# Redesigning a nanobody against a bacterial carrier domain

The starting design was a 123-residue nanobody (VHH) set against a largely helical face of a bacterial carrier domain-containing protein. Structures and outcomes alike were computed by prediction, and none was tested experimentally.

Target: MNEKLVSVLAEVFNLQPDQIVPELTKENVGSWDSLKQMDLVISLERQYGVTLQVEDIIQLVSVAKIAEVLKRKGVDLGD

Starting nanobody: QVQLQESGGGLVQAGGSLRLSCTTSGLTSSMDLISWFRQAPGEEREFVGAILTGLGRTDYADSVKGRFTISRDNAKNTFYLQMNSLKTEDTAVYYCAAADVVSASSFYDAEYWGQGTQVTVSS

The two are predicted to dock like this:
Amino acid sequence: MNEKLVSVLAEVFNLQPDQIVPELTKENVGSWDSLKQMDLVISLERQYGVTLQVEDIIQLVSVAKIAEVLKRKGVDLGD
Amino acid sequence: QVQLQESGGGLVQAGGSLRLSCTTSGLTSSMDLISWFRQAPGEEREFVGAILTGLGRTDYADSVKGRFTISRDNAKNTFYLQMNSLKTEDTAVYYCAAADVVSASSFYDAEYWGQGTQVTVSS
């Protein structure tokens, strides 16, 4: 997984980098609430220079989906 | 108890304007995704636009971009759909809906829906 993305997500979710795996979801990250979703959006936009629309934001439901949305917005994750 | 009540529908000539209201009660702070939909007779319900209240960010269907605008009143209990440059194809029952942004996987996953208000655009 992209090292920068792992670092960003670990900070947002207050997790260790080795806990950031594609299978992480809202259901198995106990602190992923609406406030955390807004922090996630702000962090992704700042770190990657993208603008996320509401339809993108509702798709941010797992680490795998976060990566997918970033790629669709033109971010090169080196995979 | 979460309740949504649409109002402001009616008959309007093509090219005209109309403002719909969605009055909300019982919304929790986590109910931060407010959406508008419409349904014409014999068709499936269609997404019109949404506001994510935490960021104030809006999104619109391509068919209404530049003509429709979503806003919220200062008391935070009423949402508006301002419809300008109306066309006959805008004729539909309009619904507002509410969801928690983290619980929805699409705009259509809204938990709470209003009863709808009829908009009829005549030529």

Numbering runs sequentially along each chain rather than following an antibody scheme. In CDR2, binder L52 and L55 covered target M38, V41, I42 and I57, while binder R57 and D59 flanked target V54. In CDR3, binder D100 hydrogen-bonded to target S34, binder V102 met target K26, D33 and Q37, and binder F107 lay across target V54, E55 and I58.

Every swap was made in the binder, and each trial was built on and compared with the best design so far, the incumbent.

Trial 1. D32P, L55F and S105A came together. L55 in CDR2 had covered target M38, V41 and I42, D32 in CDR1 had grazed target S34 and M38, and S105 in CDR3 had grazed target I58. Predicted binding was essentially unchanged, and the incumbent stayed. P32 lost contact, while F55 met target M38, V41 and I57, suggesting that this hydrophobic patch could accept a ring.

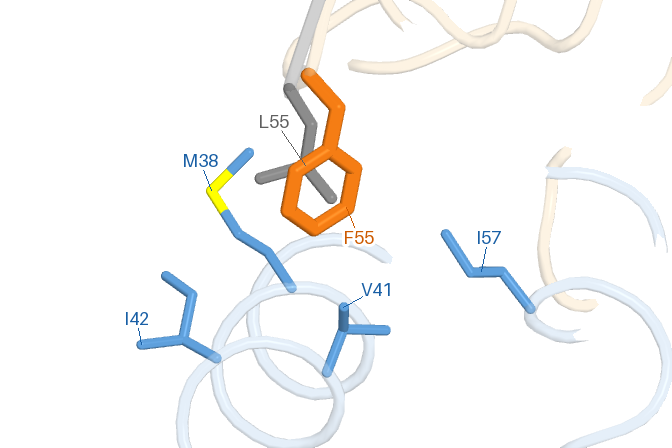
L55F beside target M38, V41, I42 and I57, with the old side chain gray, the new one orange and target residues blue. The close-ups each come from a single predicted structure, whose polar contacts are dashed; the text counts only contacts that most of the models share.

Trial 2. L52D replaced a leucine resting on target M38 and I57, and S106L a CDR3 serine skimming target I58. Predicted affinity fell sharply. The variant could not be placed reliably. Burying a carboxylate among nonpolar side chains was a plausible cost, though L106 may have contributed.

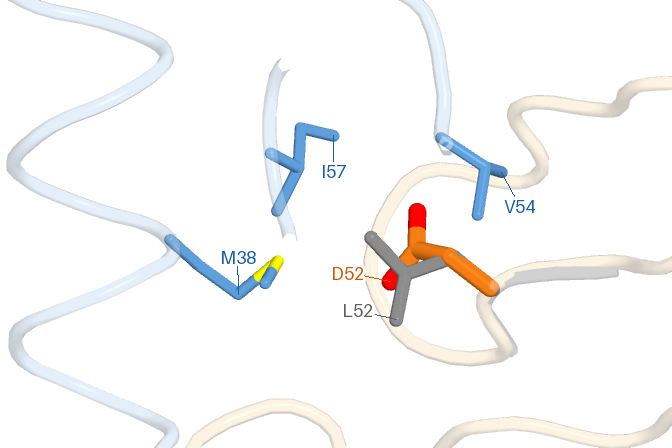
L52D beside target M38, V54 and I57.

Trial 3. The swaps were L55K, D59G and S103D. L55 had occupied the hydrophobic patch, D59 had touched target V54 and hydrogen-bonded to the backbone of target E55, and S103 in CDR3 had brushed target K26. Predicted binding was greatly reduced, and no dependable arrangement emerged. Lysine probably suited the patch poorly, but the effects could not be separated.

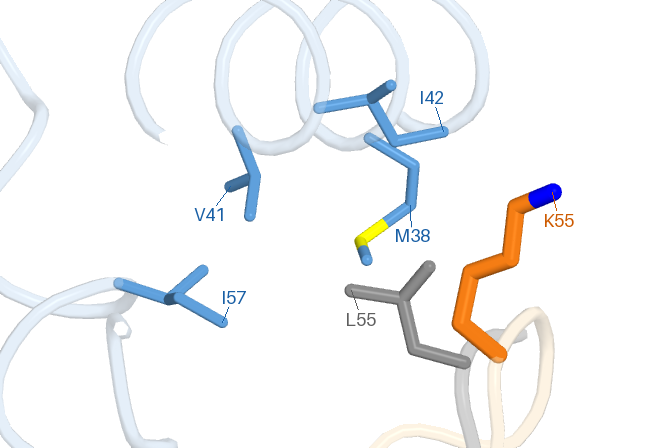
L55K beside target M38, V41, I42 and I57.

Trial 4. A50M enlarged a CDR2 residue that had made no consistent target contact. It was predicted to diminish binding severely, leaving the binder's placement uncertain. Contacts did not explain this; methionine may have crowded the neighboring loops.

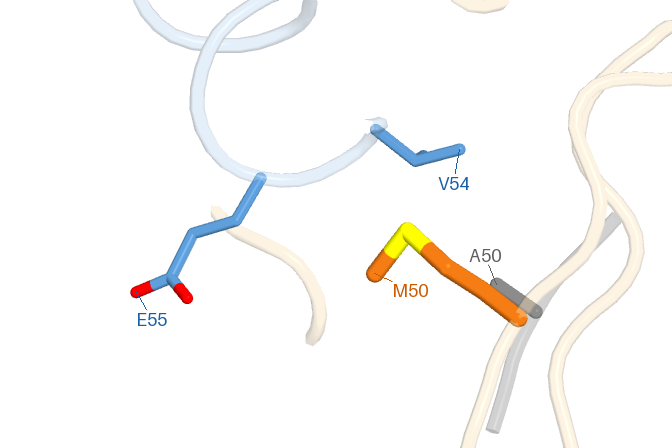
A50M near target V54 and E55.

Trial 5. R57S was paired with F107Y. R57 had formed a salt bridge with target E45, hydrogen-bonded to the backbone of target L52 and leaned on target V54. F107 had covered target V54, E55 and I58. Predicted affinity dropped steeply, with no reliable complex. Serine lacked arginine's reach and charge, although tyrosine's added hydroxyl may also have mattered.

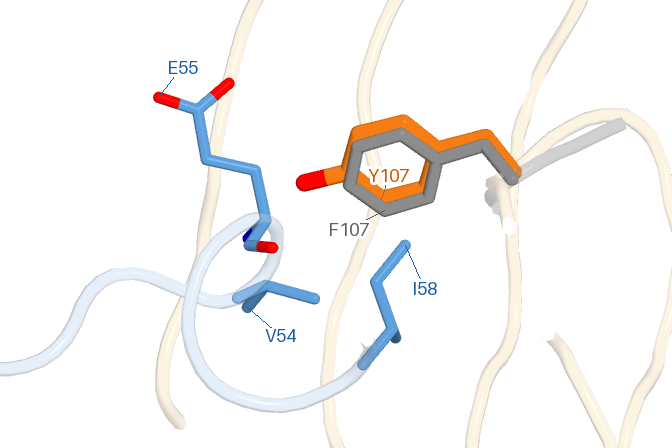
F107Y beside target V54, E55 and I58.

Trial 6. R57N alone changed the arginine that had bridged target E45 and the backbone of target L52. Predicted binding was reduced, and the docking was again uncertain. Asparagine can donate hydrogen bonds but is short and neutral, so this position probably needed length, positive charge or both.

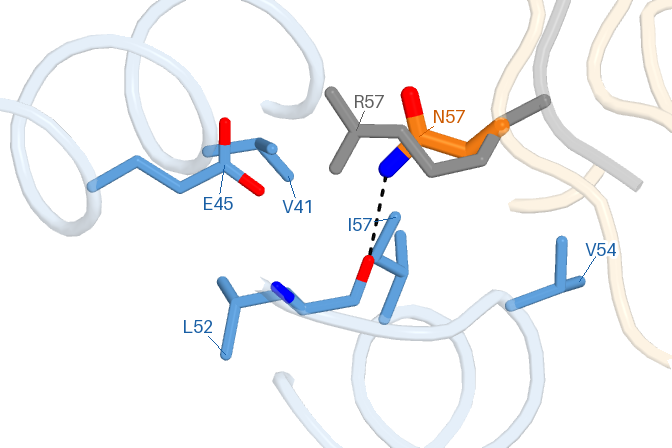
R57N near target V41, E45, L52, V54 and I57.

Trial 7. S105N altered the serine that had grazed target I58. Predicted affinity held level, so the incumbent remained. N105 only brushed target I58 and V61, as expected of a tolerant rim position.

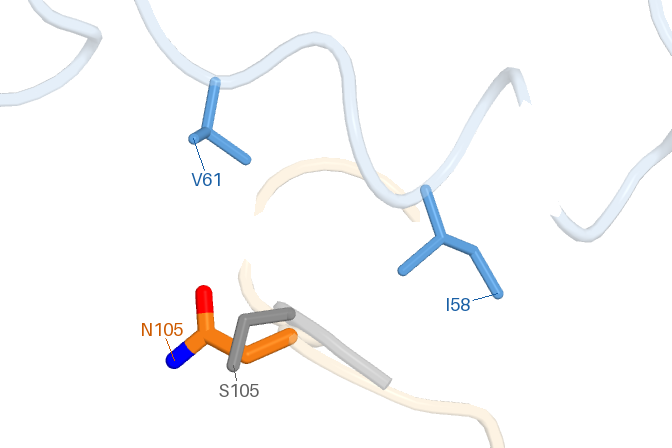
S105N beside target I58 and V61.

Trial 8. R57K, at the salt bridge to target E45, was combined with S105N, at the rim near target I58. Predicted binding was improved, and the pair entered the incumbent. K57 kept the salt bridge and backbone hydrogen bond while shifting its packing from target V54 to I57. Binder L52 gained target V54, and binder L33 gained target I58. Since S105N alone had been neutral, the slimmer lysine probably supplied the gain.

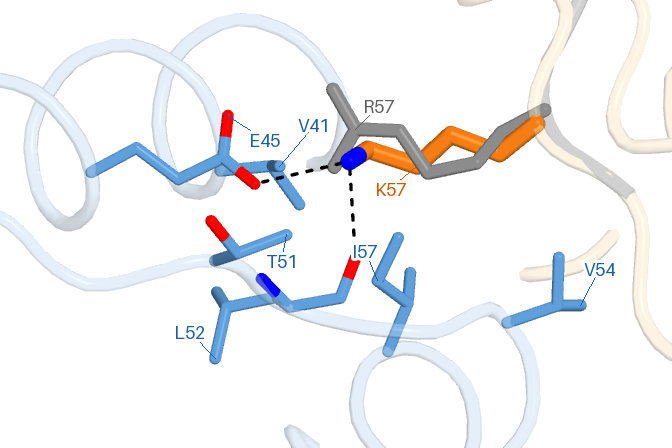
R57K near target V41, E45, T51, L52, V54 and I57.

Trial 9. D32A removed an aspartate that, in the current incumbent, had hydrogen-bonded to target S34. Predicted affinity rose, and A32 was carried forward. Alanine made no lasting contact, but binder S29 and the backbone of binder S30 now hydrogen-bonded to target S34. CDR1 apparently settled into a better arrangement, despite losses elsewhere, including binder L52's contact with target M38.

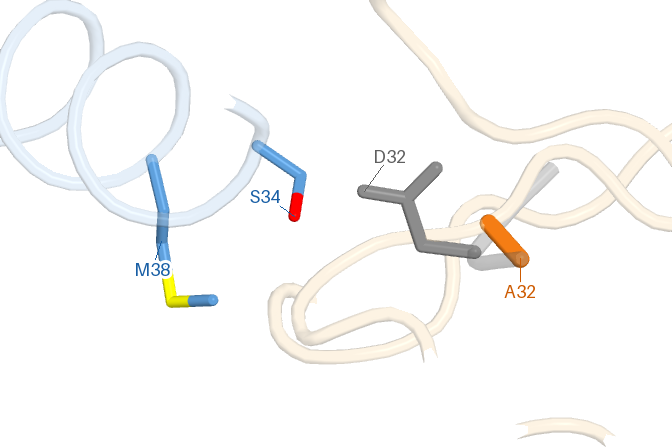
D32A near target S34 and M38.

Trial 10. L33R in CDR1 joined S103W and S106A. The old residues had lightly touched target V54, K26 and I58, respectively. The combination was predicted to diminish binding greatly. W103 settled against target K26 and R33 skimmed target V54 and I58, while A106 lost contact and binder V101 left target S34. A charge beside nonpolar residues may have been costly, but no swap was isolated.

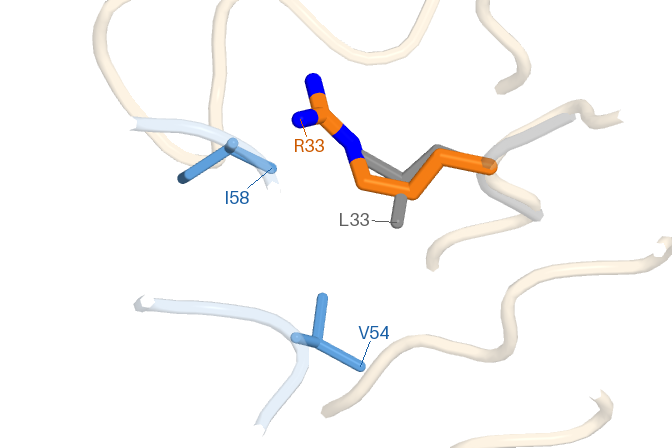
L33R near target V54 and I58.

Trial 11. S30G, S106A and F107L were tested together. S30 had rested on target S34 and L35, S106 had grazed target I58, and F107 had covered target V54 and E55. Predicted affinity fell. G30 lost its backbone hydrogen bond to target S34, and L107 moved to target I58. A looser CDR1 or the departure from target E55 could each have contributed.

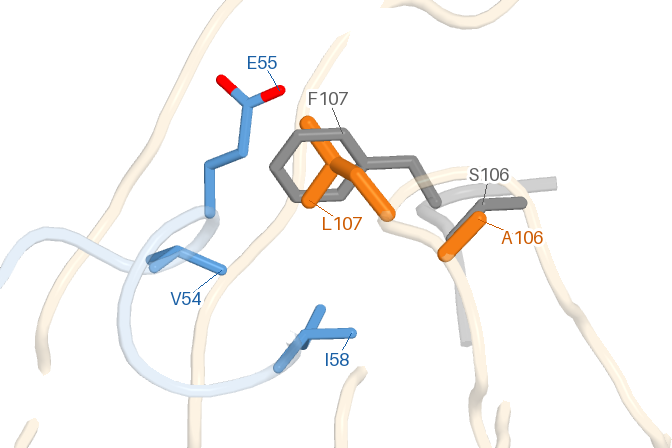
F107L and S106A near target V54, E55 and I58.

Trial 12. V102G and F107V shrank two CDR3 residues. V102 had hydrogen-bonded through its backbone to target K26 and touched target D33 and Q37, while F107 had spanned target V54 and E55. Predicted binding was reduced. G102 merely grazed target K26, and V107 reached only target V54. Both probably left too much surface uncovered.

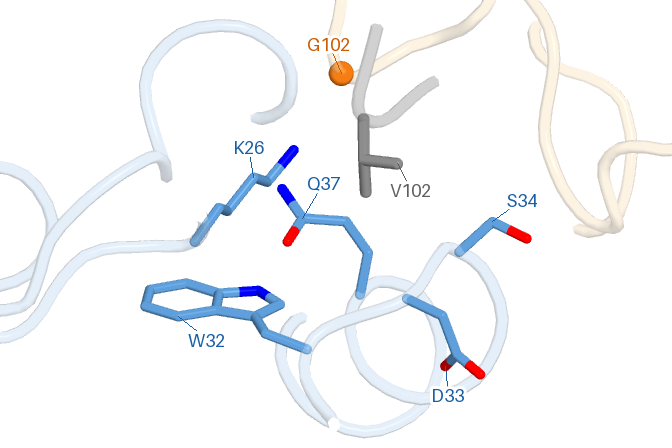
V102G near target K26, W32, D33, S34 and Q37.

Trial 13. S30G accompanied the reversions K57R and N105S. S30 had held target S34 and L35, K57 had engaged target E45, L52 and I57, and N105 had skimmed the rim. This was predicted to diminish binding. R57 kept the polar bonds but lost lysine's packing, and neither binder G30 nor S29 hydrogen-bonded to target S34. Either loss could have accounted for the result.

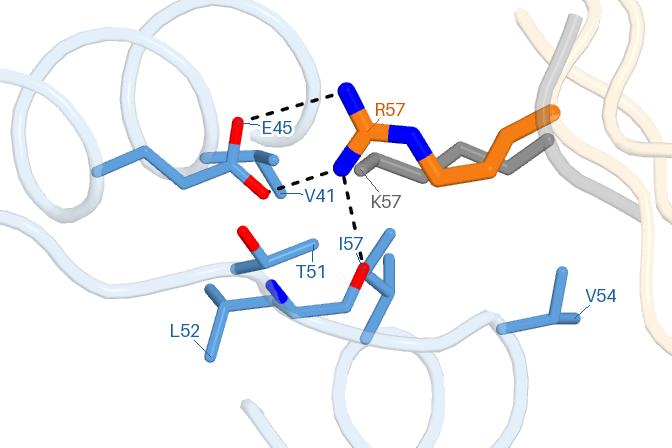
K57R near target V41, E45, T51, L52, V54 and I57.

Trial 14. The swaps were L52F, L55M and N105D. L52 had rested on target V54 and I57, L55 on target M38, V41 and I42, and N105 lightly on target K26, I58 and V61. Predicted affinity plunged, and no trustworthy placement was found. Both CDR2 replacements were hydrophobic, so shape may have mattered, though the new charge at 105 could also have hurt.

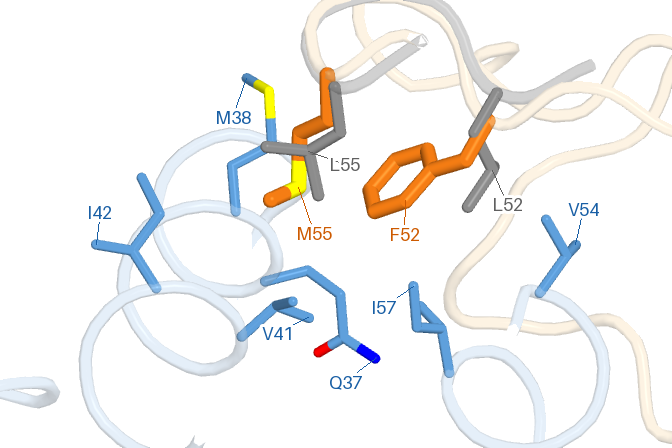
L55M and L52F near target Q37, M38, V41, I42, V54 and I57.

Trial 15. S29G removed a hydroxyl bonded to target S34, and T58V changed a CDR2 residue brushing target Q53 and V54. Predicted binding was reduced. V58 made the same faint contacts, and binder D59 gained hydrogen bonds to the target backbone at V54 and E55. G29 lost its bond to target S34, the likelier cause.

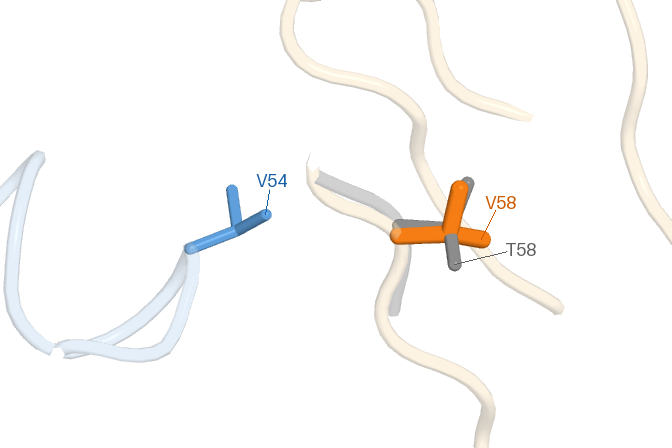
T58V beside target V54.

Trial 16. D100N, V101H and S106D all lay in CDR3. V101 had sat against target S34 and Q37, while D100 had by now only grazed target S34, and S106 target I58. Predicted affinity fell a long way. N100 and H101 lost contact, and binder V102 traded target D33 and Q37 for I58. The loop seemed displaced, perhaps by the bulkier, polar histidine.

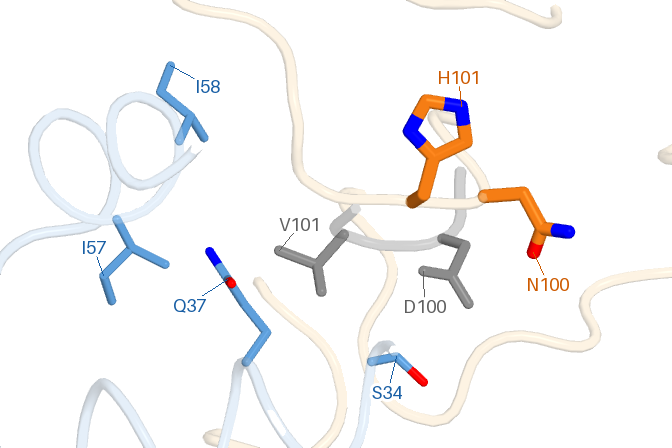
V101H and D100N near target S34, Q37, I57 and I58.

Trial 17. S29T and S30V were joined by F107R. Both serines had hydrogen-bonded to target S34, S30 had also touched target L35, and F107 had covered target V54 and E55. The set was predicted to boost binding and became the incumbent. T29 and V30 kept those bonds, V30 additionally reached target M38, and R107 formed a salt bridge and a backbone hydrogen bond with target E55. Extra nonpolar packing and charge pairing were both plausible contributors.

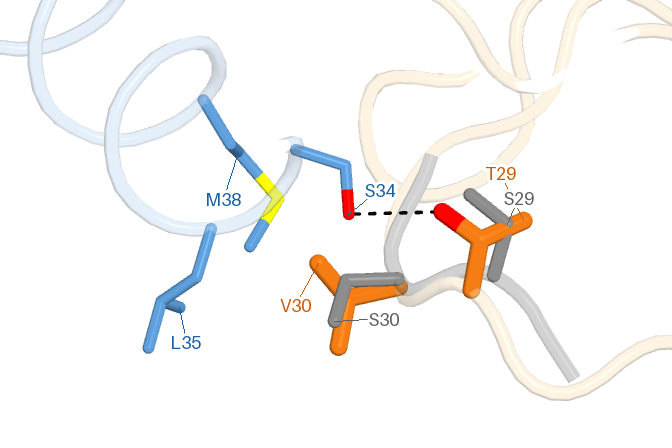
S30V and S29T beside target S34, L35 and M38.

Trial 18. V101I lengthened the side chain against target S34 and Q37, and S106N changed the one skimming target I58. Predicted binding was about the same, and neither swap was kept. I101 also reached target I57, but binder L52 lost target V54, so the changes may have cancelled.

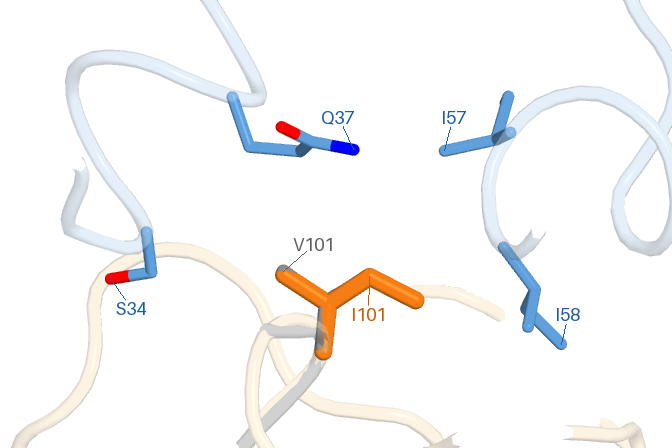
V101I near target S34, Q37, I57 and I58.

Trial 19. L52R replaced the leucine lying against target V54 and I57. Predicted binding was drastically reduced, and the complex could not be modelled with confidence. A large charged group probably fitted this nonpolar spot badly, consistent with the aspartate variant in trial 2.

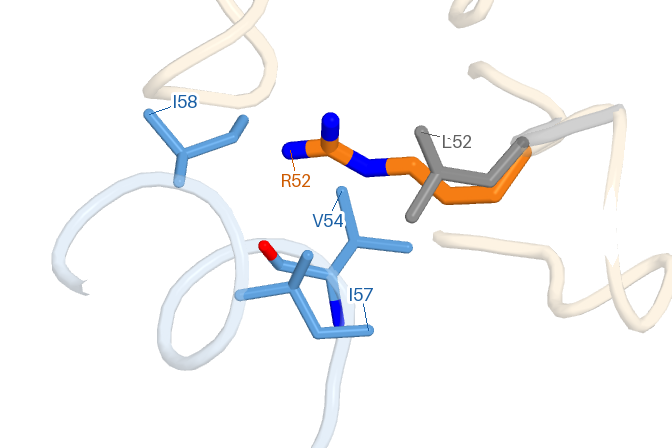
L52R, overlaid on the earlier design's pose, near target V54, I57 and I58.

The best design overall came from trial 17 and carried S29T, S30V, D32A, R57K, S105N and F107R. Its interface was confidently modelled, and its predicted binding was greatly improved over the start.

Final nanobody: QVQLQESGGGLVQAGGSLRLSCTTSGLTTVMALISWFRQAPGEEREFVGAILTGLGKTDYADSVKGRFTISRDNAKNTFYLQMNSLKTEDTAVYYCAAADVVSANSRYDAEYWGQGTQVTVSS

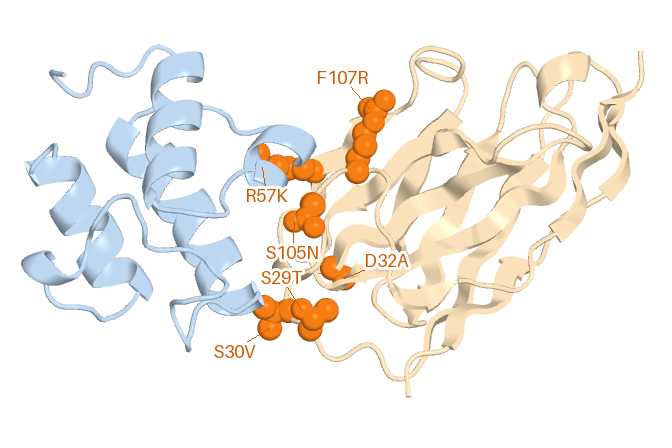
The final complex, with the target pale blue, the binder pale orange and side chains that differ from the start as orange spheres.

Against this target, the predictions favored a hydrophobic center flanked by charge pairs. Binder L52 and L55 covered target M38, V41, I42, V54 and I57, with leucine preferred at 52 and phenylalanine apparently tolerated at 55. Target E45 called for a long, positive side chain at binder 57, preferably lysine, and target E55 paired with arginine at binder 107. Around target S34, the favored CDR1 had a hydroxyl at 29, valine at 30 and alanine rather than aspartate at 32. Branched nonpolar residues at binder 101 and 102 suited the surface around target Q37.

The predictions argued against charge at binder 52, bulk at 50 and a short neutral residue at 57. Less certainly, because those swaps came in combinations, they also disfavored lysine at 55 and glycine at 29, 30 or 102.